Scientist: The target is a type IV toxin-antitoxin system AbiEi family antitoxin domain-containing protein from Gammaproteobacteria, possibly just one domain of it: MPEITYSCVEKSYLEVLKEVPKHVSFEHADALLQGLHNLSPRKLDALLKGCFNVKVKRLFFWLAERNQQPWFKYLRPEEYDLGAGKRVVAVDGRLESKWQITVPKEM

The starting binder, our first template, is a nanobody numbered sequentially along its chain: QVQLVESGGGLVQAGGSLRLSCAASGRTSSITAMGWFRQAQGKEREFVATIGFITGRAYYTNSVKGRFTISRDDATNTVYLQMNSLKPEDTAIYYCAAKRPSSGGSLRLDQNYYYWGQGTQVTVSS

Structure prediction before any mutation:
Amino acid sequence: MPEITYSCVEKSYLEVLKEVPKHVSFEHADALLQGLHNLSPRKLDALLKGCFNVKVKRLFFWLAERNQQPWFKYLRPEEYDLGAGKRVVAVDGRLESKWQITVPKEM
Amino acid sequence: QVQLVESGGGLVQAGGSLRLSCAASGRTSSITAMGWFRQAQGKEREFVATIGFITGRAYYTNSVKGRFTISRDDATNTVYLQMNSLKPEDTAIYYCAAKRPSSGGSLRLDQNYYYWGQGTQVTVSS
Repeated sequence: MPEITYSCVEKSYLEVLKEVPKHVSFEHADALLQGLHNLSPRKLDALLKGCFNVKVKRLFFWLAERNQQPWFKYLRPEEYDLGAGKRVVAVDGRLESKWQITVPKEM
Repeated sequence: QVQLVESGGGLVQAGGSLRLSCAASGRTSSITAMGWFRQAQGKEREFVATIGFITGRAYYTNSVKGRFTISRDDATNTVYLQMNSLKPEDTAIYYCAAKRPSSGGSLRLDQNYYYWGQGTQVTVSS
């Protein structure tokens, strides 16, 4: 049986975000998400509940919202552990106040 | 770090209305949701309504849908609960609660709320 079903696109994308900014750029992560219009809110909910990486969750919500993904409205960001305080992800970036992470100034 | 102060409780006849207010002060930028829980004499505290600060969405327990409305004044860090068509079974102490970013889990569960007010009594007579 193909393992792709159990390593779904939702999970694969969150794994990419683990590599931001060290091995994957913000711009690359943004471009990858642009085509992911049909991600499953149910799968995302399960994955986000099991995700302990605060950076990944904050990046995911920021990228999903800025790309106006149609599935974003079915998520409940307030129900996930987003951690306390701001997180510096982009060195010398701007603070995205909604998600409390730093991101590239031009984005 | 965050203090919550409820007001607006009181005695009202069945069918009447009350508006509860909860003013948040302190480090309020860390709040991701605020809501109301209530506890009747001899009963467990139960969820009433909450509003998420990230999405702006409101959630209600079934017994108050259509009668109660939760709202937020973004400028004043105040959350309101408009209670219409009140019934004797709405009699309880109403507590304001606030969720912080690290408080994961359902907005309907009191265990996921970090900050709590002192409560305000609502009494609905028949």

Where does it sit?

Colleague: Along the target's helix and loop stretch from Phe72 to Ala84, and beside its Lys98 and Trp99. The binder's CDR2 covers target Lys73 to Glu78, while CDR3 hydrogen-bonds to target Glu78, Glu79 and Leu82. All structures and outcomes here come from computation, not measurement.

Scientist: Binder Arg57 in CDR2 lies against target Lys73 and hydrogen-bonds to the backbone there and at Leu75. Ser102 in CDR3 rests on target Gly83. Which way does affinity move with Arg57Asp + Ser102His?

Colleague: Steeply downward, in the prediction. The binder shifts, and its Pro101 loses a backbone bond to target Leu82. Asp57 now forms a salt bridge with target Lys18 and a hydrogen bond with Asn53, while His102 grazes target Lys49. Aspartate cannot donate hydrogen bonds as arginine does, and histidine may crowd the loop, so either could be responsible.

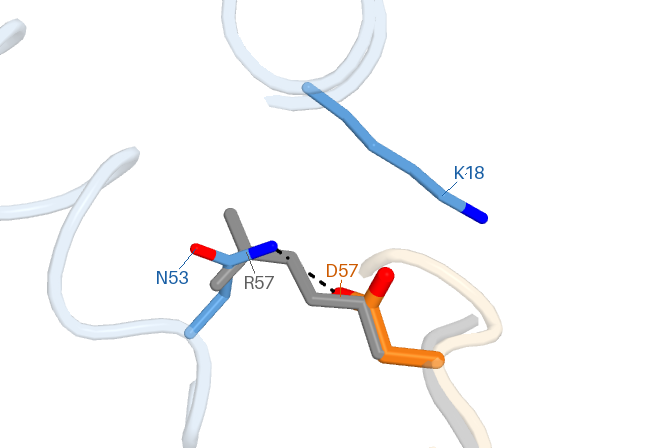
Arg57Asp near target Lys18 and Asn53, with the old binder overlaid on the mutant's pose, the old side chain gray, the new one orange and target residues blue. These views use one predicted model apiece and draw its polar contacts as dashes; the text follows the consensus of the predictions, so the two can differ.

Scientist: Binder Ile54 contacts target Pro77, Glu78 and Trp99, and Tyr59 leans on target Arg76. After Ile54Tyr + Tyr59Phe, is binding more or less avid?

Colleague: Apparently neither; predicted binding is about unchanged, so the template stays. Tyr54 keeps its backbone bonds to target Glu78 and Lys98 and extends to Leu82, without evident benefit. Phe59 still meets target Arg76, suggesting that the hydroxyl is dispensable.

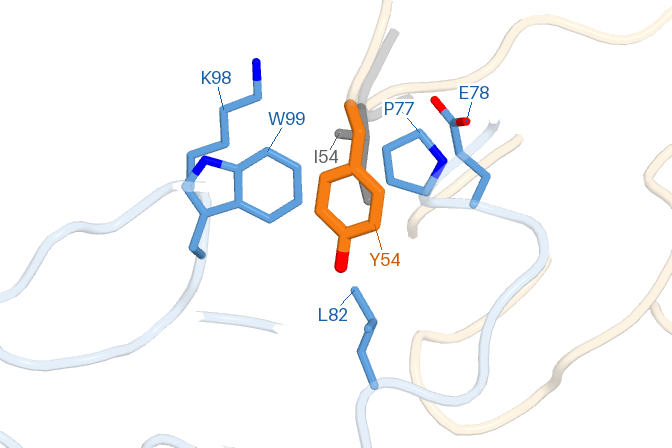
Ile54Tyr among target Pro77, Glu78, Leu82, Lys98 and Trp99.

Scientist: Binder Phe53 only brushes target Glu78, as Ser106 does Glu79. How does Phe53Tyr + Ser106Arg change affinity?

Colleague: It probably lowers it greatly, as the mutant has no reliable modelled placement. Arginine might seem suited to this acidic patch, but the light original contacts don't explain the result or single out either change.

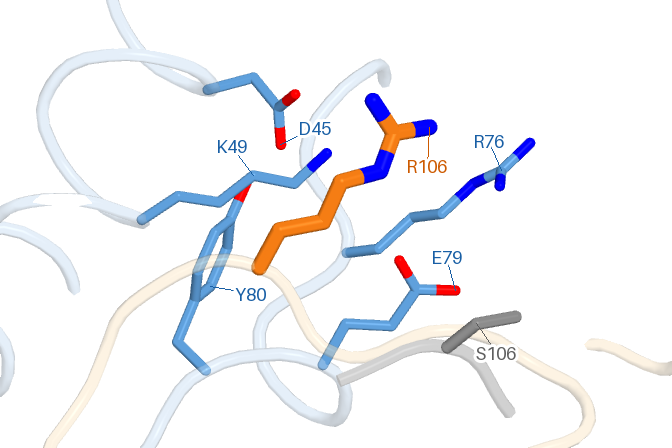
Ser106Arg overlaid on the template's pose, near target Asp45, Lys49, Arg76, Glu79 and Tyr80.

Scientist: Binder Pro101 sits against target Leu82, bonding backbone to backbone, and Ser103 skims target Glu78. Tell me plainly whether Pro101Arg + Ser103Thr helps or harms binding.

Colleague: It helps, by prediction, and this becomes the template. Arg101 keeps the Leu82 bond and adds contact with target Gly83, while Thr103 lightly meets target Glu78, Tyr80 and Asp81. Binder Ile54 also settles against target Lys98. Removing proline's ring may let CDR3 fit more closely, though the credit belongs to the pair.

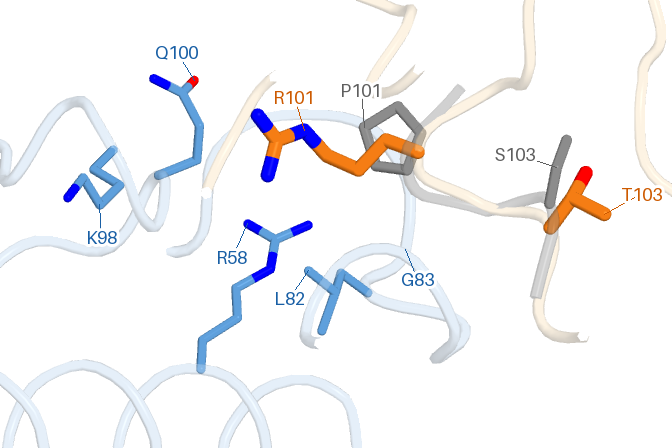
Pro101Arg + Ser103Thr, with target Arg58, Leu82, Gly83, Lys98 and Gln100.

Scientist: Binder Arg57 bonds to the target backbone at Lys73 and Leu75, and Thr103 has just those light contacts. Does Arg57Gln + Thr103Tyr strengthen binding?

Colleague: No, computed binding stays about the same, and neither change is kept. Gln57 has no lasting target contact, Tyr103 remains peripheral, and binder Arg101 comes near the like-charged target Arg58. Arg57's bonds may be worth less than they look, unless new contact between binder Thr32 and target Glu78 compensates.

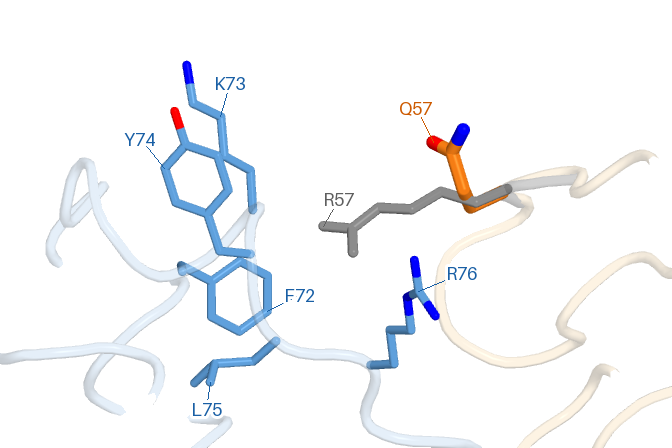
Arg57Gln beside target Phe72, Lys73, Tyr74, Leu75 and Arg76.

Scientist: Binder Gly52 is just within reach of target Glu78, and Ser102 lies on target Gly83. Where does affinity go with Gly52Thr + Ser102Val?

Colleague: Far downward, by prediction, with no dependable docking arrangement. Both changes put branched side chains where small residues were, so crowding at either is plausible.

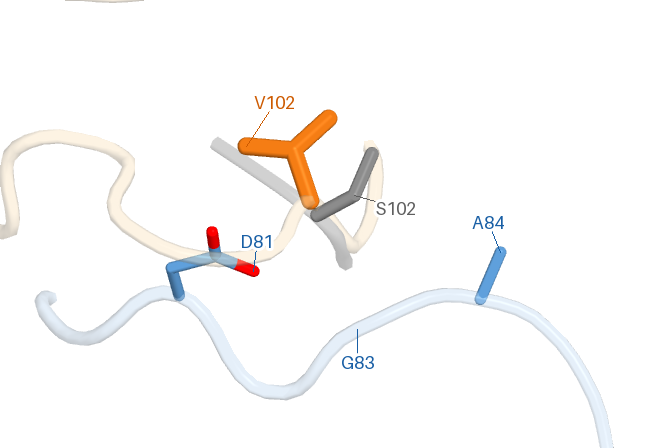
Ser102Val overlaid on the template's pose, near target Asp81, Gly83 and Ala84.

Scientist: In the binder's CDR1, Ser29 makes no persistent contact and Thr32 grazes target Glu78. Is binding more or less avid after Ser29Asp + Thr32Ser?

Colleague: More avid, the prediction suggests, and both enter the template. Asp29 stays clear of the target, while Ser32 fits against Glu78. Binder Arg101 trades its packing against target Leu82 and Gly83 for a hydrogen bond to the Lys98 backbone. Dropping a methyl may allow a closer approach, but an indirect effect of Asp29 is also possible.

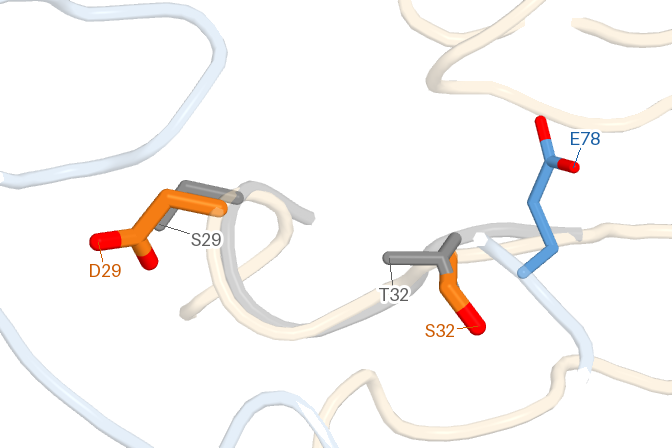
Thr32Ser + Ser29Asp, shown with target Glu78.

Scientist: Binder Phe53 has only its glancing contact with target Glu78. What does Phe53Ala do to affinity?

Colleague: It probably leaves it unchanged, and the template keeps phenylalanine. Ala53 makes the same faint contact, so the ring seems to add little at this interface.

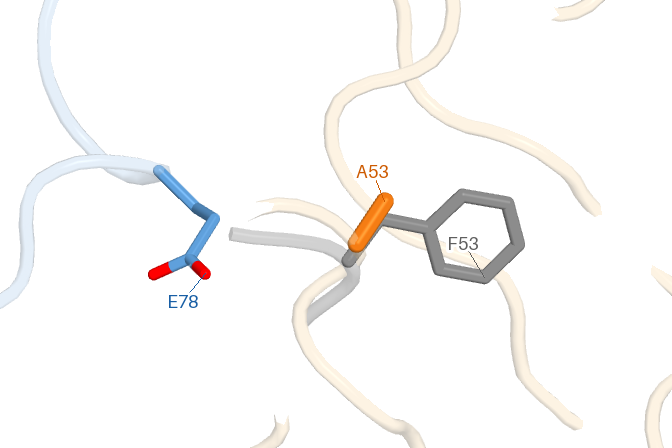
Phe53Ala near target Glu78.

Scientist: Binder Gly104 skirts target Glu79, Tyr80 and Asp81. Does Gly104Val help or harm?

Colleague: It harms predicted binding. Val104 presses against target Lys49 and Asp81, but binder Ser102 loses target Gly83. Binder Arg101 switches its hydrogen bond from the target's Lys98 backbone to Gly83 and nears Arg58. Glycine probably permits a loop shape that valine disturbs.

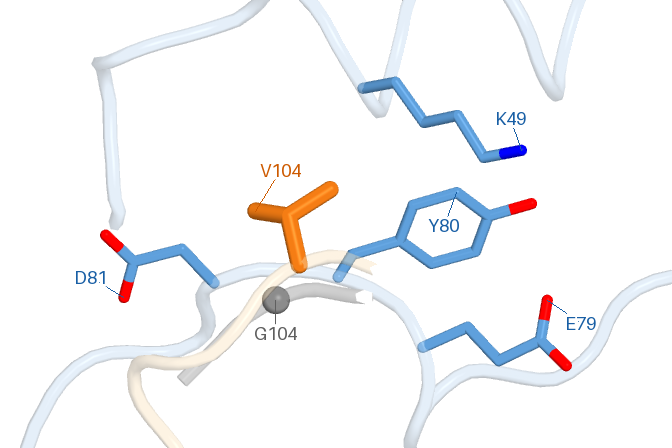
Gly104Val with target Lys49, Glu79, Tyr80 and Asp81.

Scientist: In this template, binder Ile54 contacts target Glu78, Lys98 and Trp99, with a backbone bond to Glu78. Does Ile54Leu strengthen binding?

Colleague: Yes, it strengthens predicted binding, giving us a new template. Leu54 keeps those contacts and regains target Pro77 and the backbone bond to Lys98. Binder Arg57 also bonds to the target's Phe72 backbone. Leucine is the same size but branches farther out, which likely fits better between the proline and tryptophan rings.

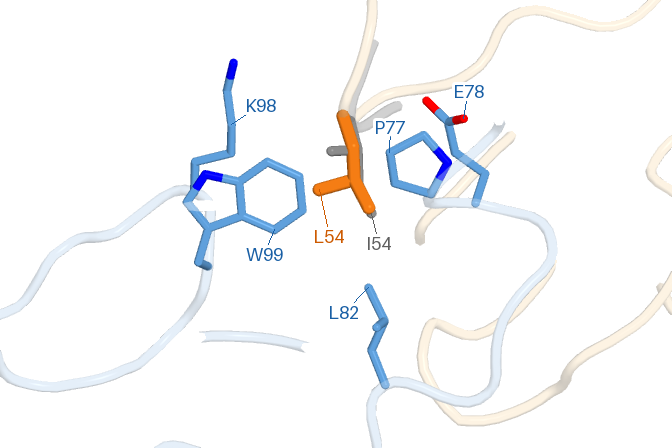
Ile54Leu among target Pro77, Glu78, Leu82, Lys98 and Trp99.

Scientist: Binder Leu54 fills that spot, while Leu107 in CDR3 covers target Glu78 and Glu79, with a backbone bond to the latter. Which direction does affinity take with Leu54Arg + Leu107Gly?

Colleague: Sharply downward, as computed, and no trustworthy complex emerges. Arginine brings charge to a largely nonpolar patch beside target Lys98, and glycine removes a packing side chain. Either could be enough.

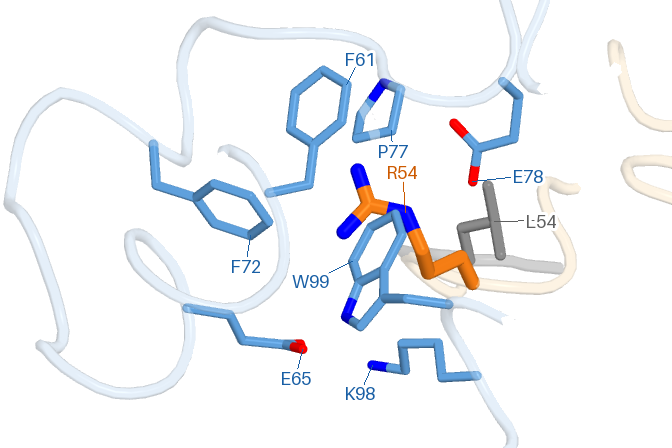
Leu54Arg overlaid on the template's pose, amid target Phe61, Glu65, Phe72, Pro77, Glu78, Lys98 and Trp99.

Scientist: Binder Tyr59 rests against target Arg76, and Leu107 against those glutamates. After Tyr59Pro + Leu107Val, does it bind more or less avidly?

Colleague: Much less avidly, it seems from the model. The binder lands elsewhere, with Pro59 on target Asp30 and Ala31, and Val107 on target Ser12 and Tyr13. Proline may distort the binder's strand while removing the aromatic ring, and valine may be too short to cover the glutamates.

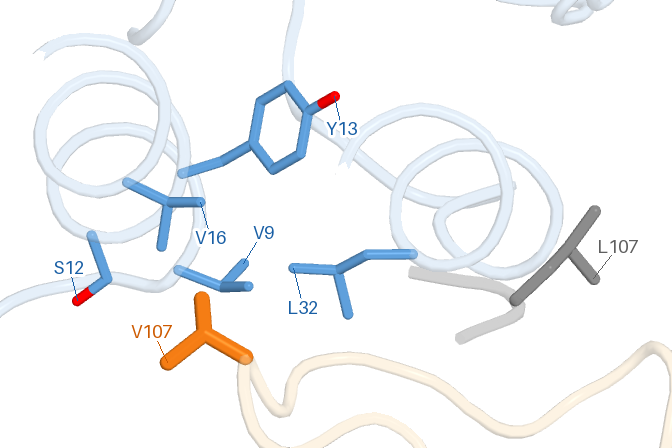
Leu107Val near target Val9, Ser12, Tyr13, Val16 and Leu32, with the old binder overlaid on the mutant's pose.

Scientist: Binder Thr103 lightly touches target Glu78, Tyr80 and Asp81. How does Thr103Pro affect affinity?

Colleague: It probably lowers it a great deal. The binder slides, leaving Pro103 grazing target Lys49 and Asp81. Binder Lys99 swaps its bond to the target's Glu78 backbone for a salt bridge with Glu79, and binder Arg101 loses its bonds to target Leu82 and Lys98. Since serine, threonine and tyrosine all appear workable here, proline's backbone restriction is the likely cause.

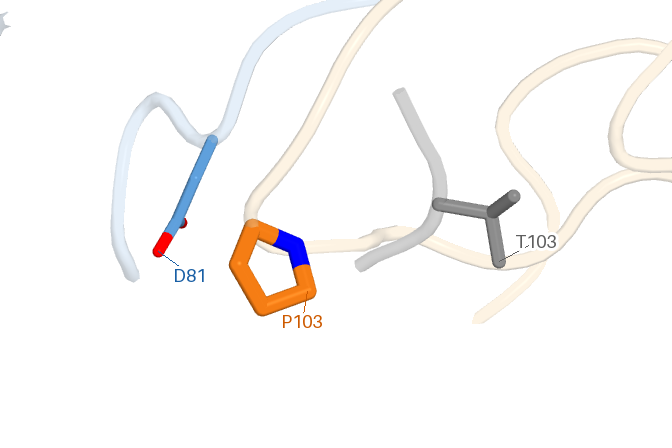
Thr103Pro near target Asp81, with the old binder overlaid on the mutant's pose.

Scientist: Binder Thr55 lies against target Pro77 and Glu78, bonding to Glu78 through both backbone and side chain. Ser102 meets target Gly83. Plainly, does Thr55Val + Ser102Leu help or harm?

Colleague: It harms predicted binding severely. Val55 retains Pro77 and the backbone bond, but has no hydroxyl to offer Glu78. Leu102 still meets Gly83, while binder Arg57 loses its bond to target Phe72 and its packing against Lys73. The missing hydroxyl is a reasonable suspect, though bulk at 102 may contribute.

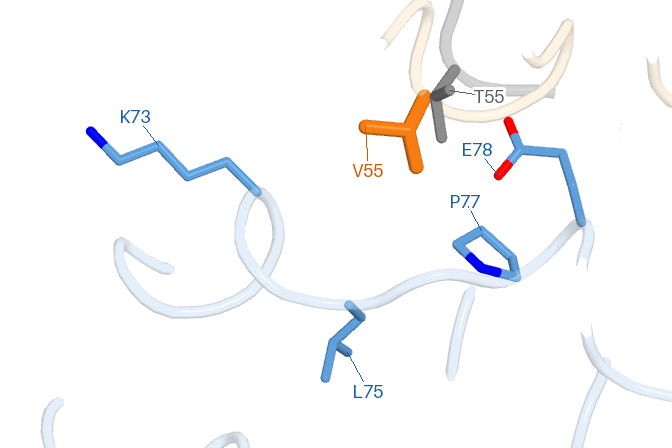
Thr55Val with target Lys73, Leu75, Pro77 and Glu78.

Scientist: Binder Ser32 contacts target Glu78, and Arg101 bonds to the target backbone at Leu82 and Lys98. Does Ser32Tyr + Arg101Tyr make binding stronger?

Colleague: No, modelled binding gets much weaker. Tyr32 spans target Glu78 and Leu82, and Tyr101 keeps the Leu82 bond but not the one to Lys98. That loss, or the crowding of bulky rings near Leu82, may outweigh the added contact.

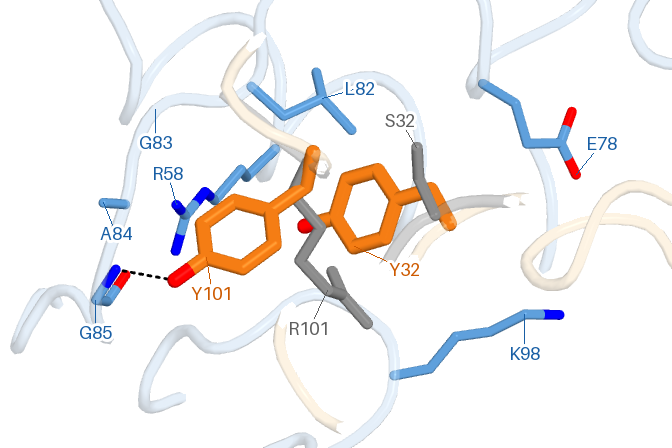
Arg101Tyr + Ser32Tyr, with target Arg58, Glu78, Leu82, Gly83, Ala84, Gly85 and Lys98.

Scientist: Binder Gly52 borders target Glu78, and Ser102 sits on target Gly83. Which way does Gly52Ser + Ser102Asp move affinity?

Colleague: Steeply downward, by prediction, with no convincing placement. Asp102 could be repelled by target Asp81, or position 52 may lack room for any side chain. Every mutant at either position has fared badly, but always with a second change present.

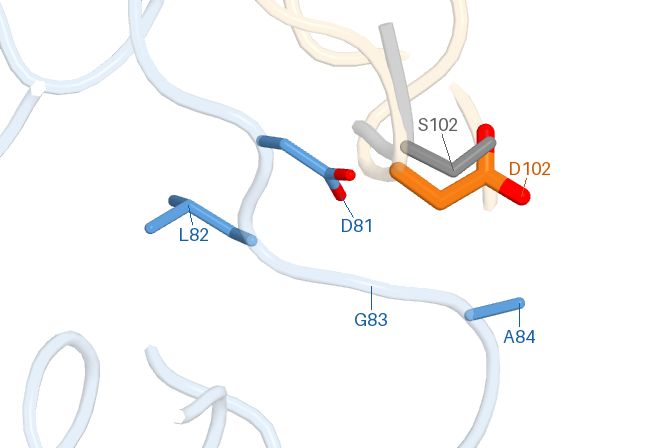
Ser102Asp overlaid on the template's pose, near target Asp81, Leu82, Gly83 and Ala84.

Scientist: Binder Phe53 brushes target Glu78, and Thr55 hydrogen-bonds to it beside Pro77. With Phe53Trp + Thr55Ile, is binding more or less avid?

Colleague: Less avid, according to the prediction. Trp53 remains marginal. Ile55 reaches target Phe72 and Trp99 but, like valine, gives up the side-chain bond to Glu78. The extra nonpolar contact may not repay that loss, although Trp53's part is unresolved.

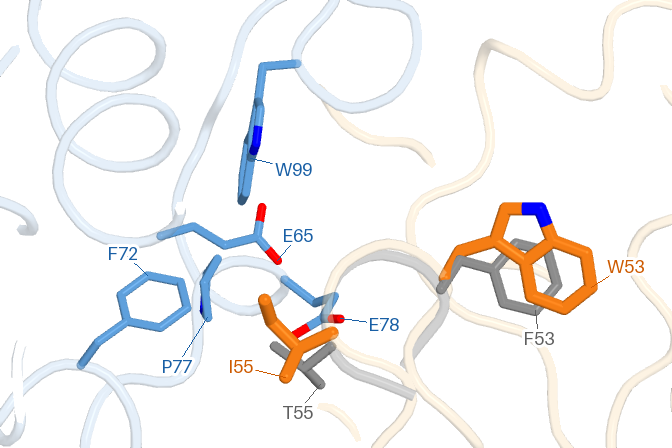
Thr55Ile + Phe53Trp, with target Glu65, Phe72, Pro77, Glu78 and Trp99.

Scientist: Which design comes out best overall?

Colleague: The one carrying Ser29Asp + Thr32Ser + Ile54Leu + Pro101Arg + Ser103Thr. It has a confidently modelled interface and is predicted to bind far better than the start: QVQLVESGGGLVQAGGSLRLSCAASGRTDSISAMGWFRQAQGKEREFVATIGFLTGRAYYTNSVKGRFTISRDDATNTVYLQMNSLKPEDTAIYYCAAKRRSTGGSLRLDQNYYYWGQGTQVTVSS

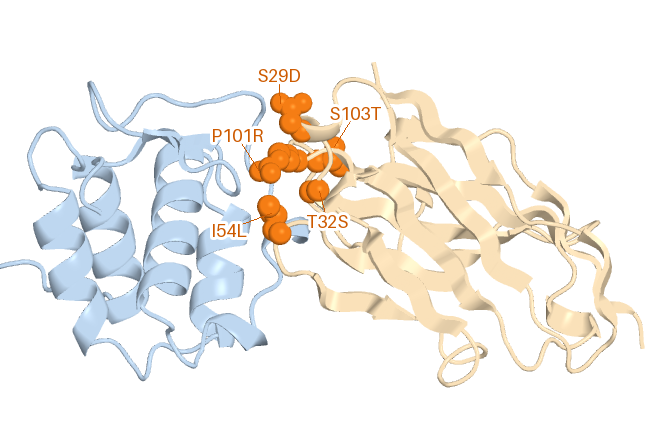
The whole final complex, with the target pale blue, the binder pale orange and the side chains that differ from the start as orange spheres.

Scientist: So what does this target want from a binder?

Colleague: The predictions favor a close fit around target Glu78, with hydrogen bonds along the neighbouring backbone. In the binder's CDR2, that means leucine at 54 against target Pro77 and Trp99, threonine's hydroxyl at 55 for Glu78, and an aromatic ring at 59 against Arg76. Arg57 bonds to the target backbone, though glutamine seems tolerable, and the ring at 53 appears optional.

In CDR3, they favor Lys99 bonding to the target's Glu78 backbone, Arg101 linking target Leu82 and Lys98, and Gly105 and Leu107 holding target Glu79. Small residues look safest at binder positions 32, 52, 102 and 104.

The clearest things to avoid are proline at 103 and valine at 104. Evidence from paired changes also argues against charge at 54, losing the hydroxyl at 55 or shortening 107. Added contacts or salt bridges bring no predicted benefit in the mutants that disturb the backbone bonds of CDR3.